# Interface mutations in a minibinder against TusC

The starting design is a 66-residue, three-helix minibinder that sits on the sulfurtransferase complex subunit TusC from Pseudoalteromonas, mainly through its second and third helices. All structures and binding effects described here are predicted rather than measured.

Target sequence: MSENILVINHTAPFDGANIREGLDMALIFAALDQNVSWLFKGPAVLALKAGNNASHLGMKNYFKQLKTLEIYDVEQIYVCAEAMSQFDLTTDDLNIDAQLLTLDAQQALLQQQDKVVSL

Starting binder: MSLEEKRRRFRELLRRFLRVPFGPERERFRAELFEILREMRRADRETYEELKREALEAFDAYLRSR

In silico complex, binder last:
């Protein structure tokens, strides 16, 4: 039976490792027929910023792999509205389609999950 | 590849995937794991469900050890 799984990235993306792990988990659980949501909060939102991440090793392959999320129907990708504001970002600044969530909406999302993977 | 050979390869790939650092090698193992699952989903639902259960259990254990 399918479970609701939330993957959270919340740490600074110094070398992209935690973001790649988040992508791995999202793709793996989606391929295993789970209902996956992926949330970026805190400094992790910086990993999604266009241009800034292109200078890091492996980030071009990472962004190409983000498109495989659509193949597995992973459409529930969220960014913390407070973190976006803190870092002066809008969704237009991001390399992927993601929805802003307030802290209240994040709490509601969390309450719906069977498993939470925090990175 | 026989059904039993596919099961052995899946388990080997899963073990190796969980032990390598993030990067191109890990991405290749993930792709092979997904291909086996996709094949079993079409060809043998019982095997697919078994391998899925094994993978979910392995990932649960992996995440607890982090």
């Amino acid at each position: 039976m399918s479970e609701n799984i939330l993957v959270i990235n919340h740490t600074a993306p110094f070398d992209g490792a935690n973001i790649r792990e988040g992508l791995d988990m999202a793709l793996i659980f989606a391929a295993l027929d789970q209902n996956v949501s992926w949330l970026f909060k805190g400094p992790a939102v910086l990993a999604l910023k266009a241009g800034n991440n292109a200078s890091h090793l492996g980030m071009k392959n990472y962004f190409k792999q983000l498109k495989t999320l659509e193949i597995y129907d992973v459409e529930q990708i969220y960014v913390c509205a407070e973190a976006m504001s803190q870092f002066d970002l809008t969704t237009d600044d991001l390399n992927i389609d993601a929805q802003l969530l307030t802290l209240d909406a994040q709490q509601a999302l969390l309450q719906q999950q069977d498993k939470v993977v925090s990175l | 590849m026989s059904l039993e050979e596919k099961r052995r390869r899946f388990r080997e790939l899963l073990r190796r995937f969980l032990r390598v650092p993030f990067g191109p090698e890990r991405e290749r193992f993930r792709a092979e794991l997904f291909e086996i699952l996709r094949e079993m989903r079409r060809a043998d639902r019982e095997t697919y469900e078994e391998l899925k259960r094994e993978a979910l259990e392995a990932f649960d254990a992996y995440l607890r050890s982090r």

Binder Phe17, Phe34, Leu56 and Phe59 cover a hydrophobic patch formed by target Leu27, Ile28, Phe29, Ala31 and Leu32. At its edges, binder Arg26 and Arg30 form salt bridges with target Asp24, while binder Arg41 and Tyr48 engage target Asp33. Each mutant is built on and compared with the current lead, initially this design.

## 1. Binder position 52

Histidine in place of Lys52 is computed to weaken binding. Lysine packs against target Leu32, whereas the mutant cannot be placed reliably on the target. A short ring may be a poor substitute for lysine's flexible methylene chain, and Lys52 stays.

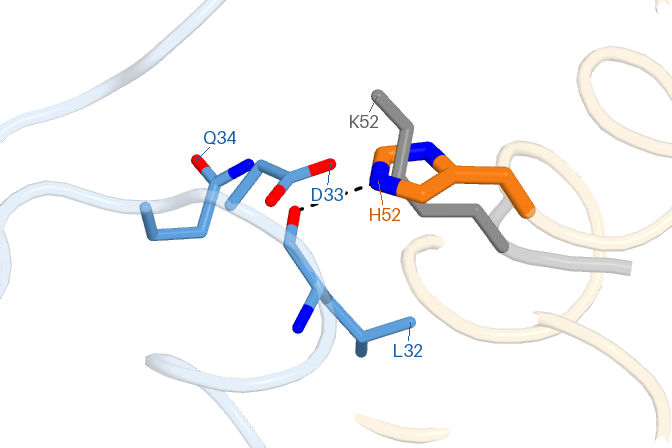
Histidine (orange) in place of Lys52 (gray), with target Leu32, Asp33 and Gln34 (blue). The close-ups each come from a single predicted structure, whose polar contacts are dashed; only those that persist from model to model count as bonds in the text.

## 2. Binder position 17

The predicted effect of isoleucine in place of Phe17 is to leave binding about the same. The ring's contacts with target Asp24 and Ile28 disappear, as do two hydrogen bonds elsewhere to target Gln65, suggesting that these are dispensable here. Phe17 is retained.

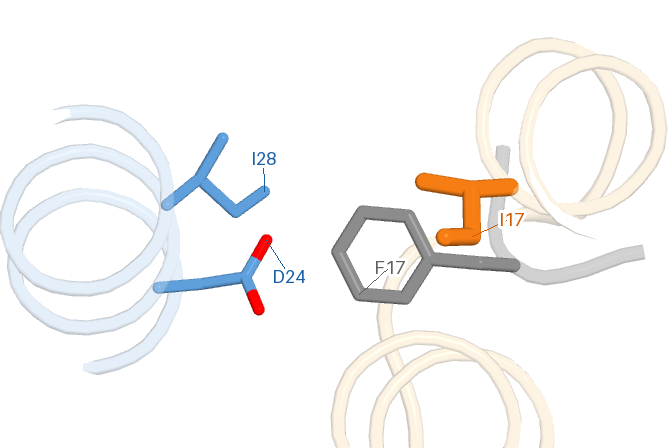
Isoleucine in place of Phe17, with target Asp24 and Ile28.

## 3. Binder position 55

Glycine in place of Ala55 appears highly beneficial to modelled binding. Alanine rests on target Leu32, which glycine only grazes. Binder Arg30 gains packing against target Ala31 and Tyr72, although some packing elsewhere is lost. Glycine usually destabilizes helices, but removing the methyl group may let the binder settle better around target Leu32. This mutant becomes the current lead.

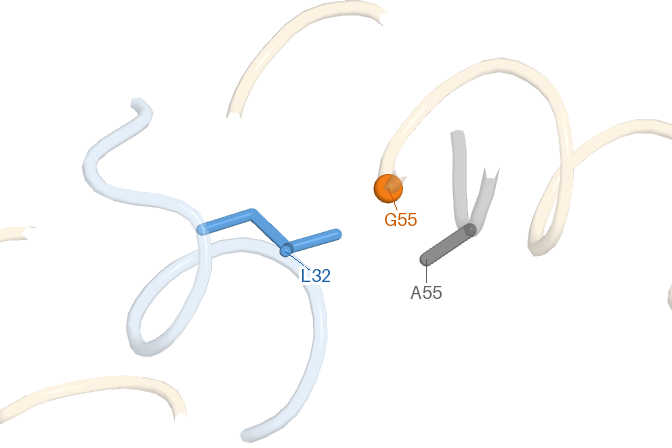
Glycine in place of Ala55, with target Leu32.

## 4. Binder positions 27, 55 and 63

The change to lysine, glutamate and serine in place of Glu27, Gly55 and Leu63 hurts predicted binding severely. No dependable complex emerges. Glutamate may crowd target Leu32 with a charge, and serine may forfeit leucine's packing on target Met25 and Phe29, but the effects cannot be separated. The current lead stands.

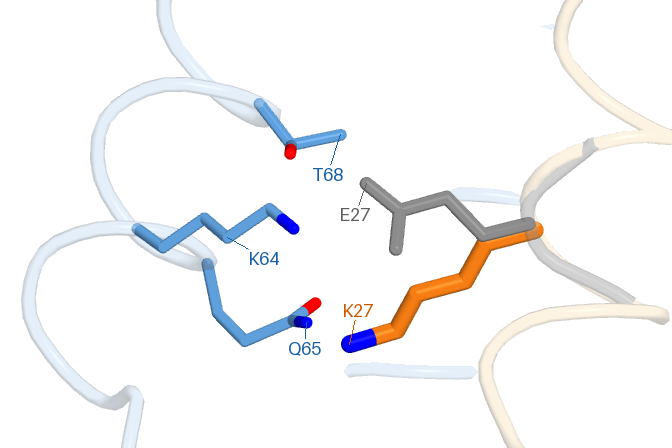
Lysine in place of Glu27, overlaid on the earlier pose, with target Lys64, Gln65 and Thr68.

## 5. Binder positions 37, 38 and 52

For isoleucine, glutamine and histidine in place of Leu37, Arg38 and Lys52, computed binding is much weaker. In the current lead, Leu37 and Lys52 contact target Leu32, and Arg38 pairs with target Asp33 and Asp73. The mutant's placement is uncertain, and it is discarded. His52 is unfavorable alone in the starting design, and losing arginine's charge may add to the cost.

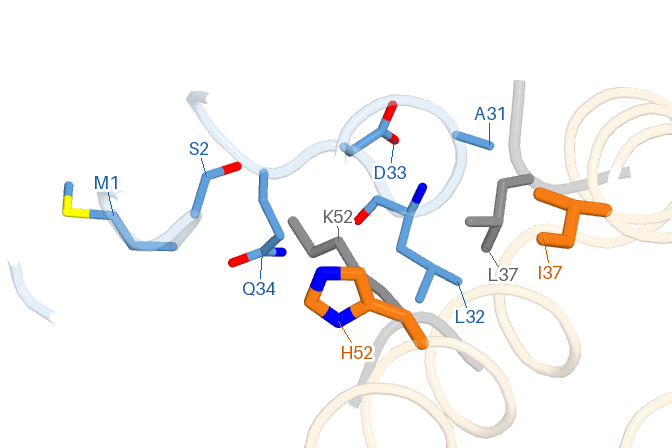
Histidine and isoleucine in place of Lys52 and Leu37, with target Ser2, Ala31, Leu32 and Asp33.

## 6. Binder positions 24, 34 and 41

The main finding for glutamate, isoleucine and lysine in place of Pro24, Phe34 and Arg41 is a stronger predicted interaction. Ile34 keeps the contacts with target Ala31 and Tyr72 and adds target Leu27, so a branched aliphatic group may fit this patch well. Lys41 preserves the salt bridge to target Asp33, while position 24 has no stable contact before or after. No single mutation can be credited, and all three carry forward.

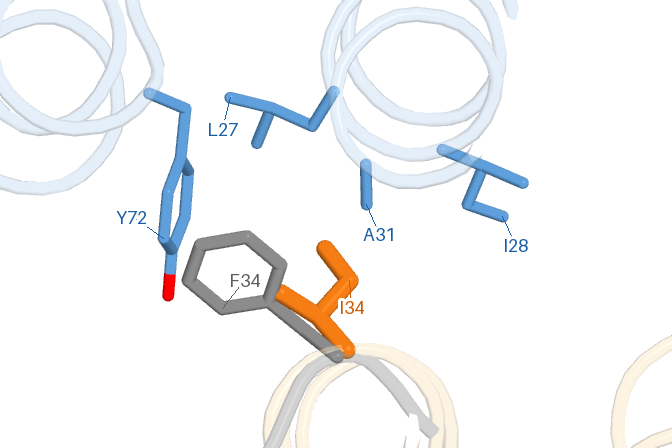
Isoleucine in place of Phe34, with the old binder overlaid on the new pose beside target Leu27, Ile28, Ala31 and Tyr72.

## 7. Binder positions 26, 27 and 37

Methionine, aspartate and glutamate in place of Arg26, Glu27 and Leu37 appear highly detrimental to predicted binding. The mutant has no well-defined binding mode and is dropped. Methionine cannot reproduce the salt bridge to target Asp24, and aspartate may fall short of target Gln65. Glutamate also introduces a charge where leucine meets the nonpolar target Ala31 and Leu32.

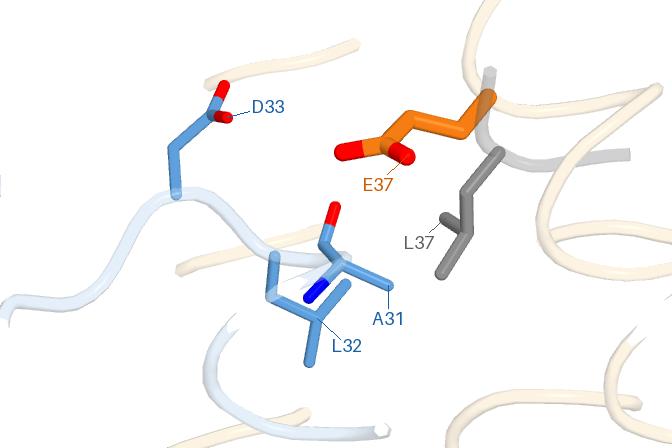
Glutamate in place of Leu37, with target Ala31, Leu32 and Asp33.

## 8. Binder positions 22, 37 and 59

The change to glutamine, phenylalanine and tyrosine in place of Phe22, Leu37 and Phe59 hurts modelled binding. Gln22 trades packing on target Ala17 and Glu21 for hydrogen bonds to target Glu21 and Asp24. Phe37 loses target Ala31, and Tyr59 adds a hydrogen bond to the backbone of target Met25. The new bonds may not repay the lost packing and the cost of desolvating polar groups. None of the mutations is kept.

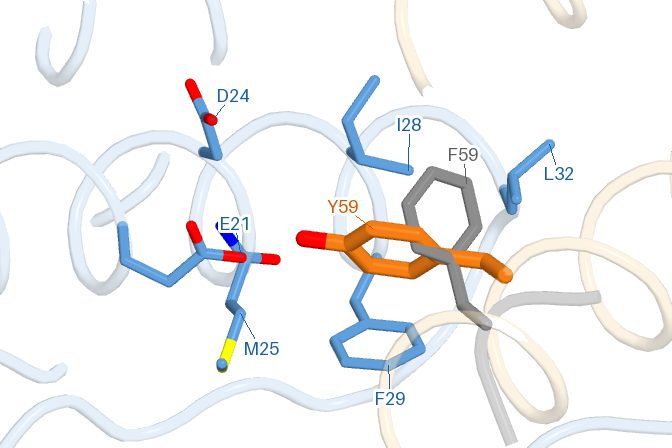
Tyrosine in place of Phe59, with target Met25, Ile28 and Phe29.

## 9. Binder positions 41, 48 and 52

Tyrosine, tryptophan and methionine in place of Lys41, Tyr48 and Lys52 are computed to weaken binding greatly. Two partners of target Asp33 are replaced at once, along with a lysine lying against target Leu32. Poorer pairing with the aspartate is a plausible cause, though there is no reliable model of the complex to confirm it. The current lead is unchanged.

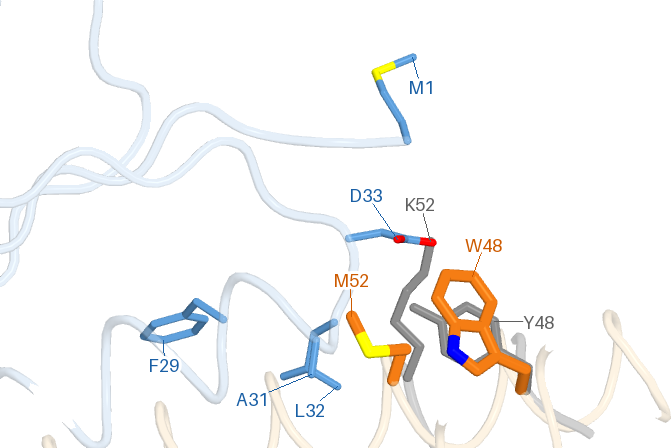
Tryptophan and methionine in place of Tyr48 and Lys52, overlaid on the earlier pose, with target Ala31, Leu32 and Asp33.

## 10. Binder position 48

The predicted effect of arginine in place of Tyr48 is a much weaker interaction. Tyrosine packs against target Asp33 and hydrogen-bonds to both that residue and the backbone of target Ala31. Arginine holds no lasting contact despite its complementary charge, which suggests that the rigid ring and positioned hydroxyl matter more here. Tyr48 stays.

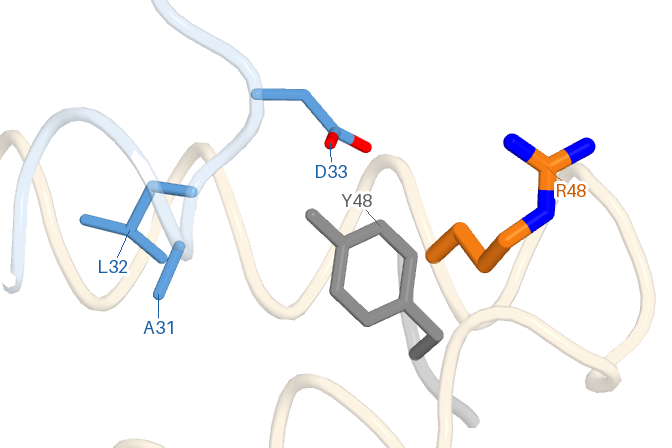
Arginine in place of Tyr48, with target Ala31, Leu32 and Asp33.

## 11. Binder positions 3, 22 and 59

Valine in place of both Leu3 and Phe22, with leucine in place of Phe59, appears beneficial to computed binding. Val22 still contacts target Ala17, Arg20 and Glu21, Leu59 still contacts target Met25, Ile28 and Phe29, and position 3 remains outside the interface. Among other shifts, binder Arg26 gains a salt bridge to target Glu21. Smaller side chains may permit better seating, although no mutation is isolated. This mutant becomes the current lead.

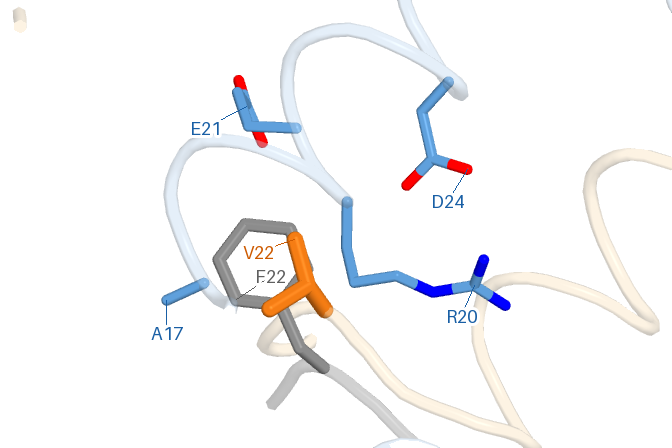
Valine in place of Phe22, with target Ala17, Arg20, Glu21 and Asp24.

## 12. Binder position 51

The change to valine in place of Leu51 is roughly neutral for predicted binding. Leucine only brushes target Leu32 and valine makes no consistent contact, as befits a peripheral position. Leu51 is retained.

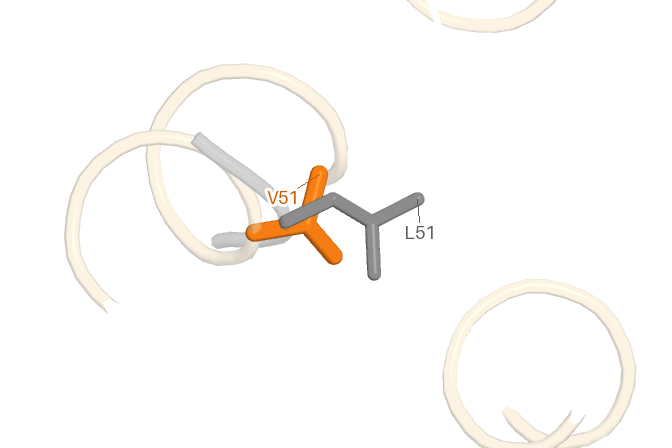
Valine in place of Leu51, with no target residue near enough to draw.

## 13. Binder position 27

For valine in place of Glu27, computed binding is essentially unaltered. A hydrogen bond to target Gln65 gives way to packing against the same residue, so that bond seems replaceable. Glu27 stays.

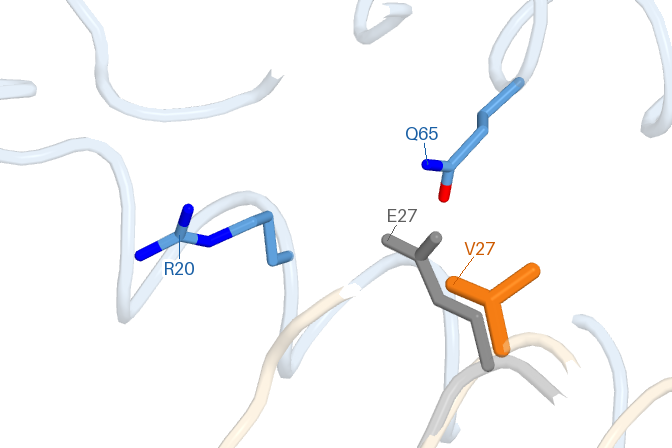
Valine in place of Glu27, with target Arg20 and Gln65.

## 14. Binder positions 22, 30 and 62

The main finding for lysine, methionine and serine in place of Val22, Arg30 and Tyr62 is a far weaker predicted interaction. Lys22 loses target Arg20 but hydrogen-bonds to target Asn18. Met30 keeps arginine's packing without its bonds to target Asp24 and Gln65, and Ser62 loses tyrosine's contacts with target Glu21 and Met25. Binder Arg26 also releases target Asp24, so unpaired acidic groups may contribute. The mutant is set aside.

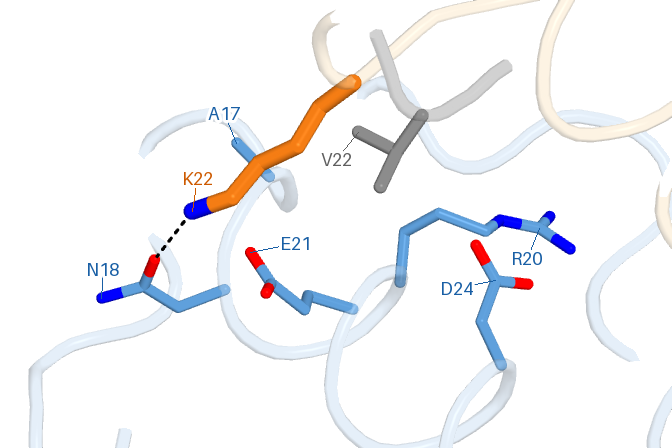
Lysine in place of Val22, with target Ala17, Asn18, Arg20 and Glu21.

## 15. Binder positions 26, 52 and 56

Leucine in place of both Arg26 and Lys52, with valine in place of Leu56, appears highly detrimental to modelled binding. The mutant finds no convincing orientation and is not kept. Leu26 cannot form salt bridges with target Glu21 and Asp24, Leu52 may fit target Leu32 differently, and Val56 may be too short to span target Phe29, Leu32 and Gln34.

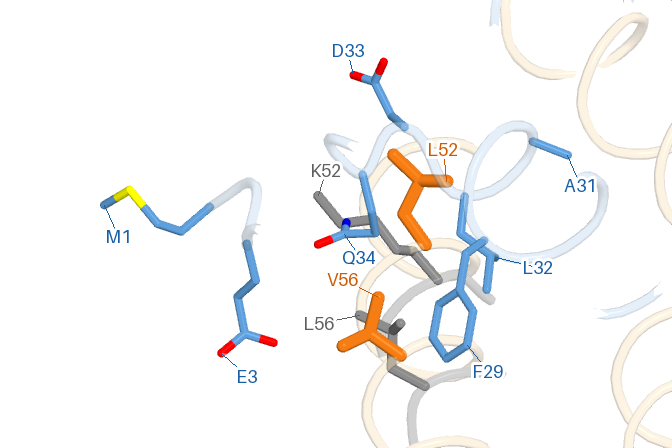
Valine and leucine in place of Leu56 and Lys52, with target Phe29, Leu32 and Gln34.

## 16. Binder positions 24, 59 and 62

The change to asparagine, tyrosine and leucine in place of Glu24, Leu59 and Tyr62 hurts predicted binding. Asn24 scarcely reaches target Arg20, and Tyr59 keeps leucine's packing partners. Leu62 loses the hydrogen bond to target Glu21 and the packing on target Glu21 and Met25, a plausible but unisolated cause. The current lead stands.

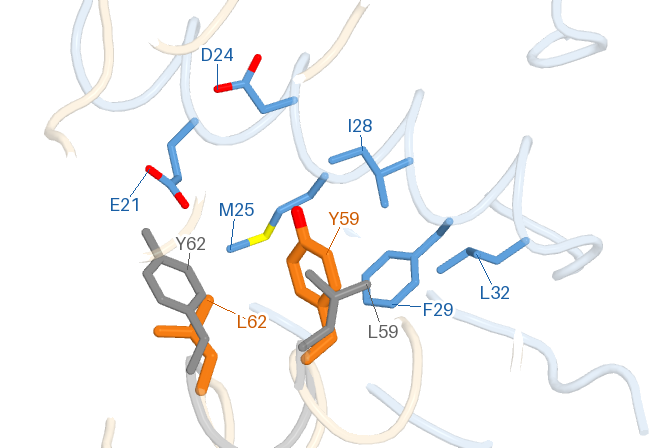
Tyrosine and leucine in place of Leu59 and Tyr62, with target Glu21, Met25, Ile28 and Phe29.

## The final design and the target's preferences

Mutant 11 is the best design overall and is predicted to bind far better than the start. It carries Val3, Val22, Glu24, Ile34, Lys41, Gly55 and Leu59.

Final binder: MSVEEKRRRFRELLRRFLRVPVGEERERFRAELIEILREMKRADRETYEELKREGLEALDAYLRSR

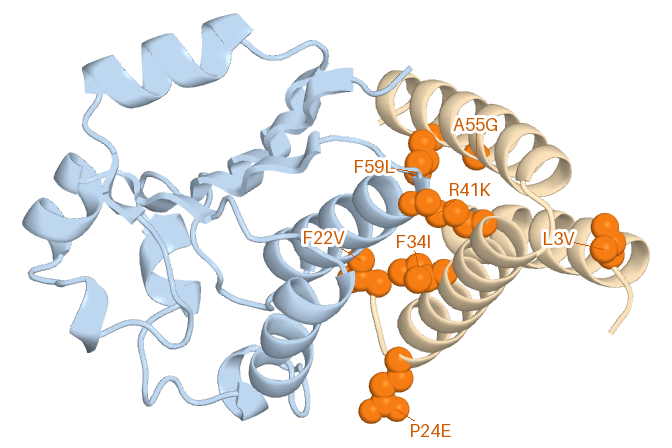
The final complex, with the target pale blue, the binder pale orange and side chains that differ from the start as orange spheres.

The predictions favor covering the target's hydrophobic stretch from Met25 to Leu32 with aliphatic side chains at binder positions 34, 37, 56, 59 and 63, with a compact nonpolar residue at position 22 near target Ala17. They also favor glycine at position 55, the only gain traced to a single mutation.

At the acidic edges, they favor binder Arg26, Arg30 and Tyr62 facing target Glu21 and Asp24, and a basic residue at position 41 with Tyr48 facing target Asp33. Single mutations support keeping binder Tyr48 and Lys52, while the other preferences rest on combined mutants. Binder positions 17, 27 and 51 tolerate the single substitutions tested.

The predictions argue against placing acidic side chains beside target Leu32, removing the partners of the target's acidic residues, or giving up central packing for extra hydrogen bonds.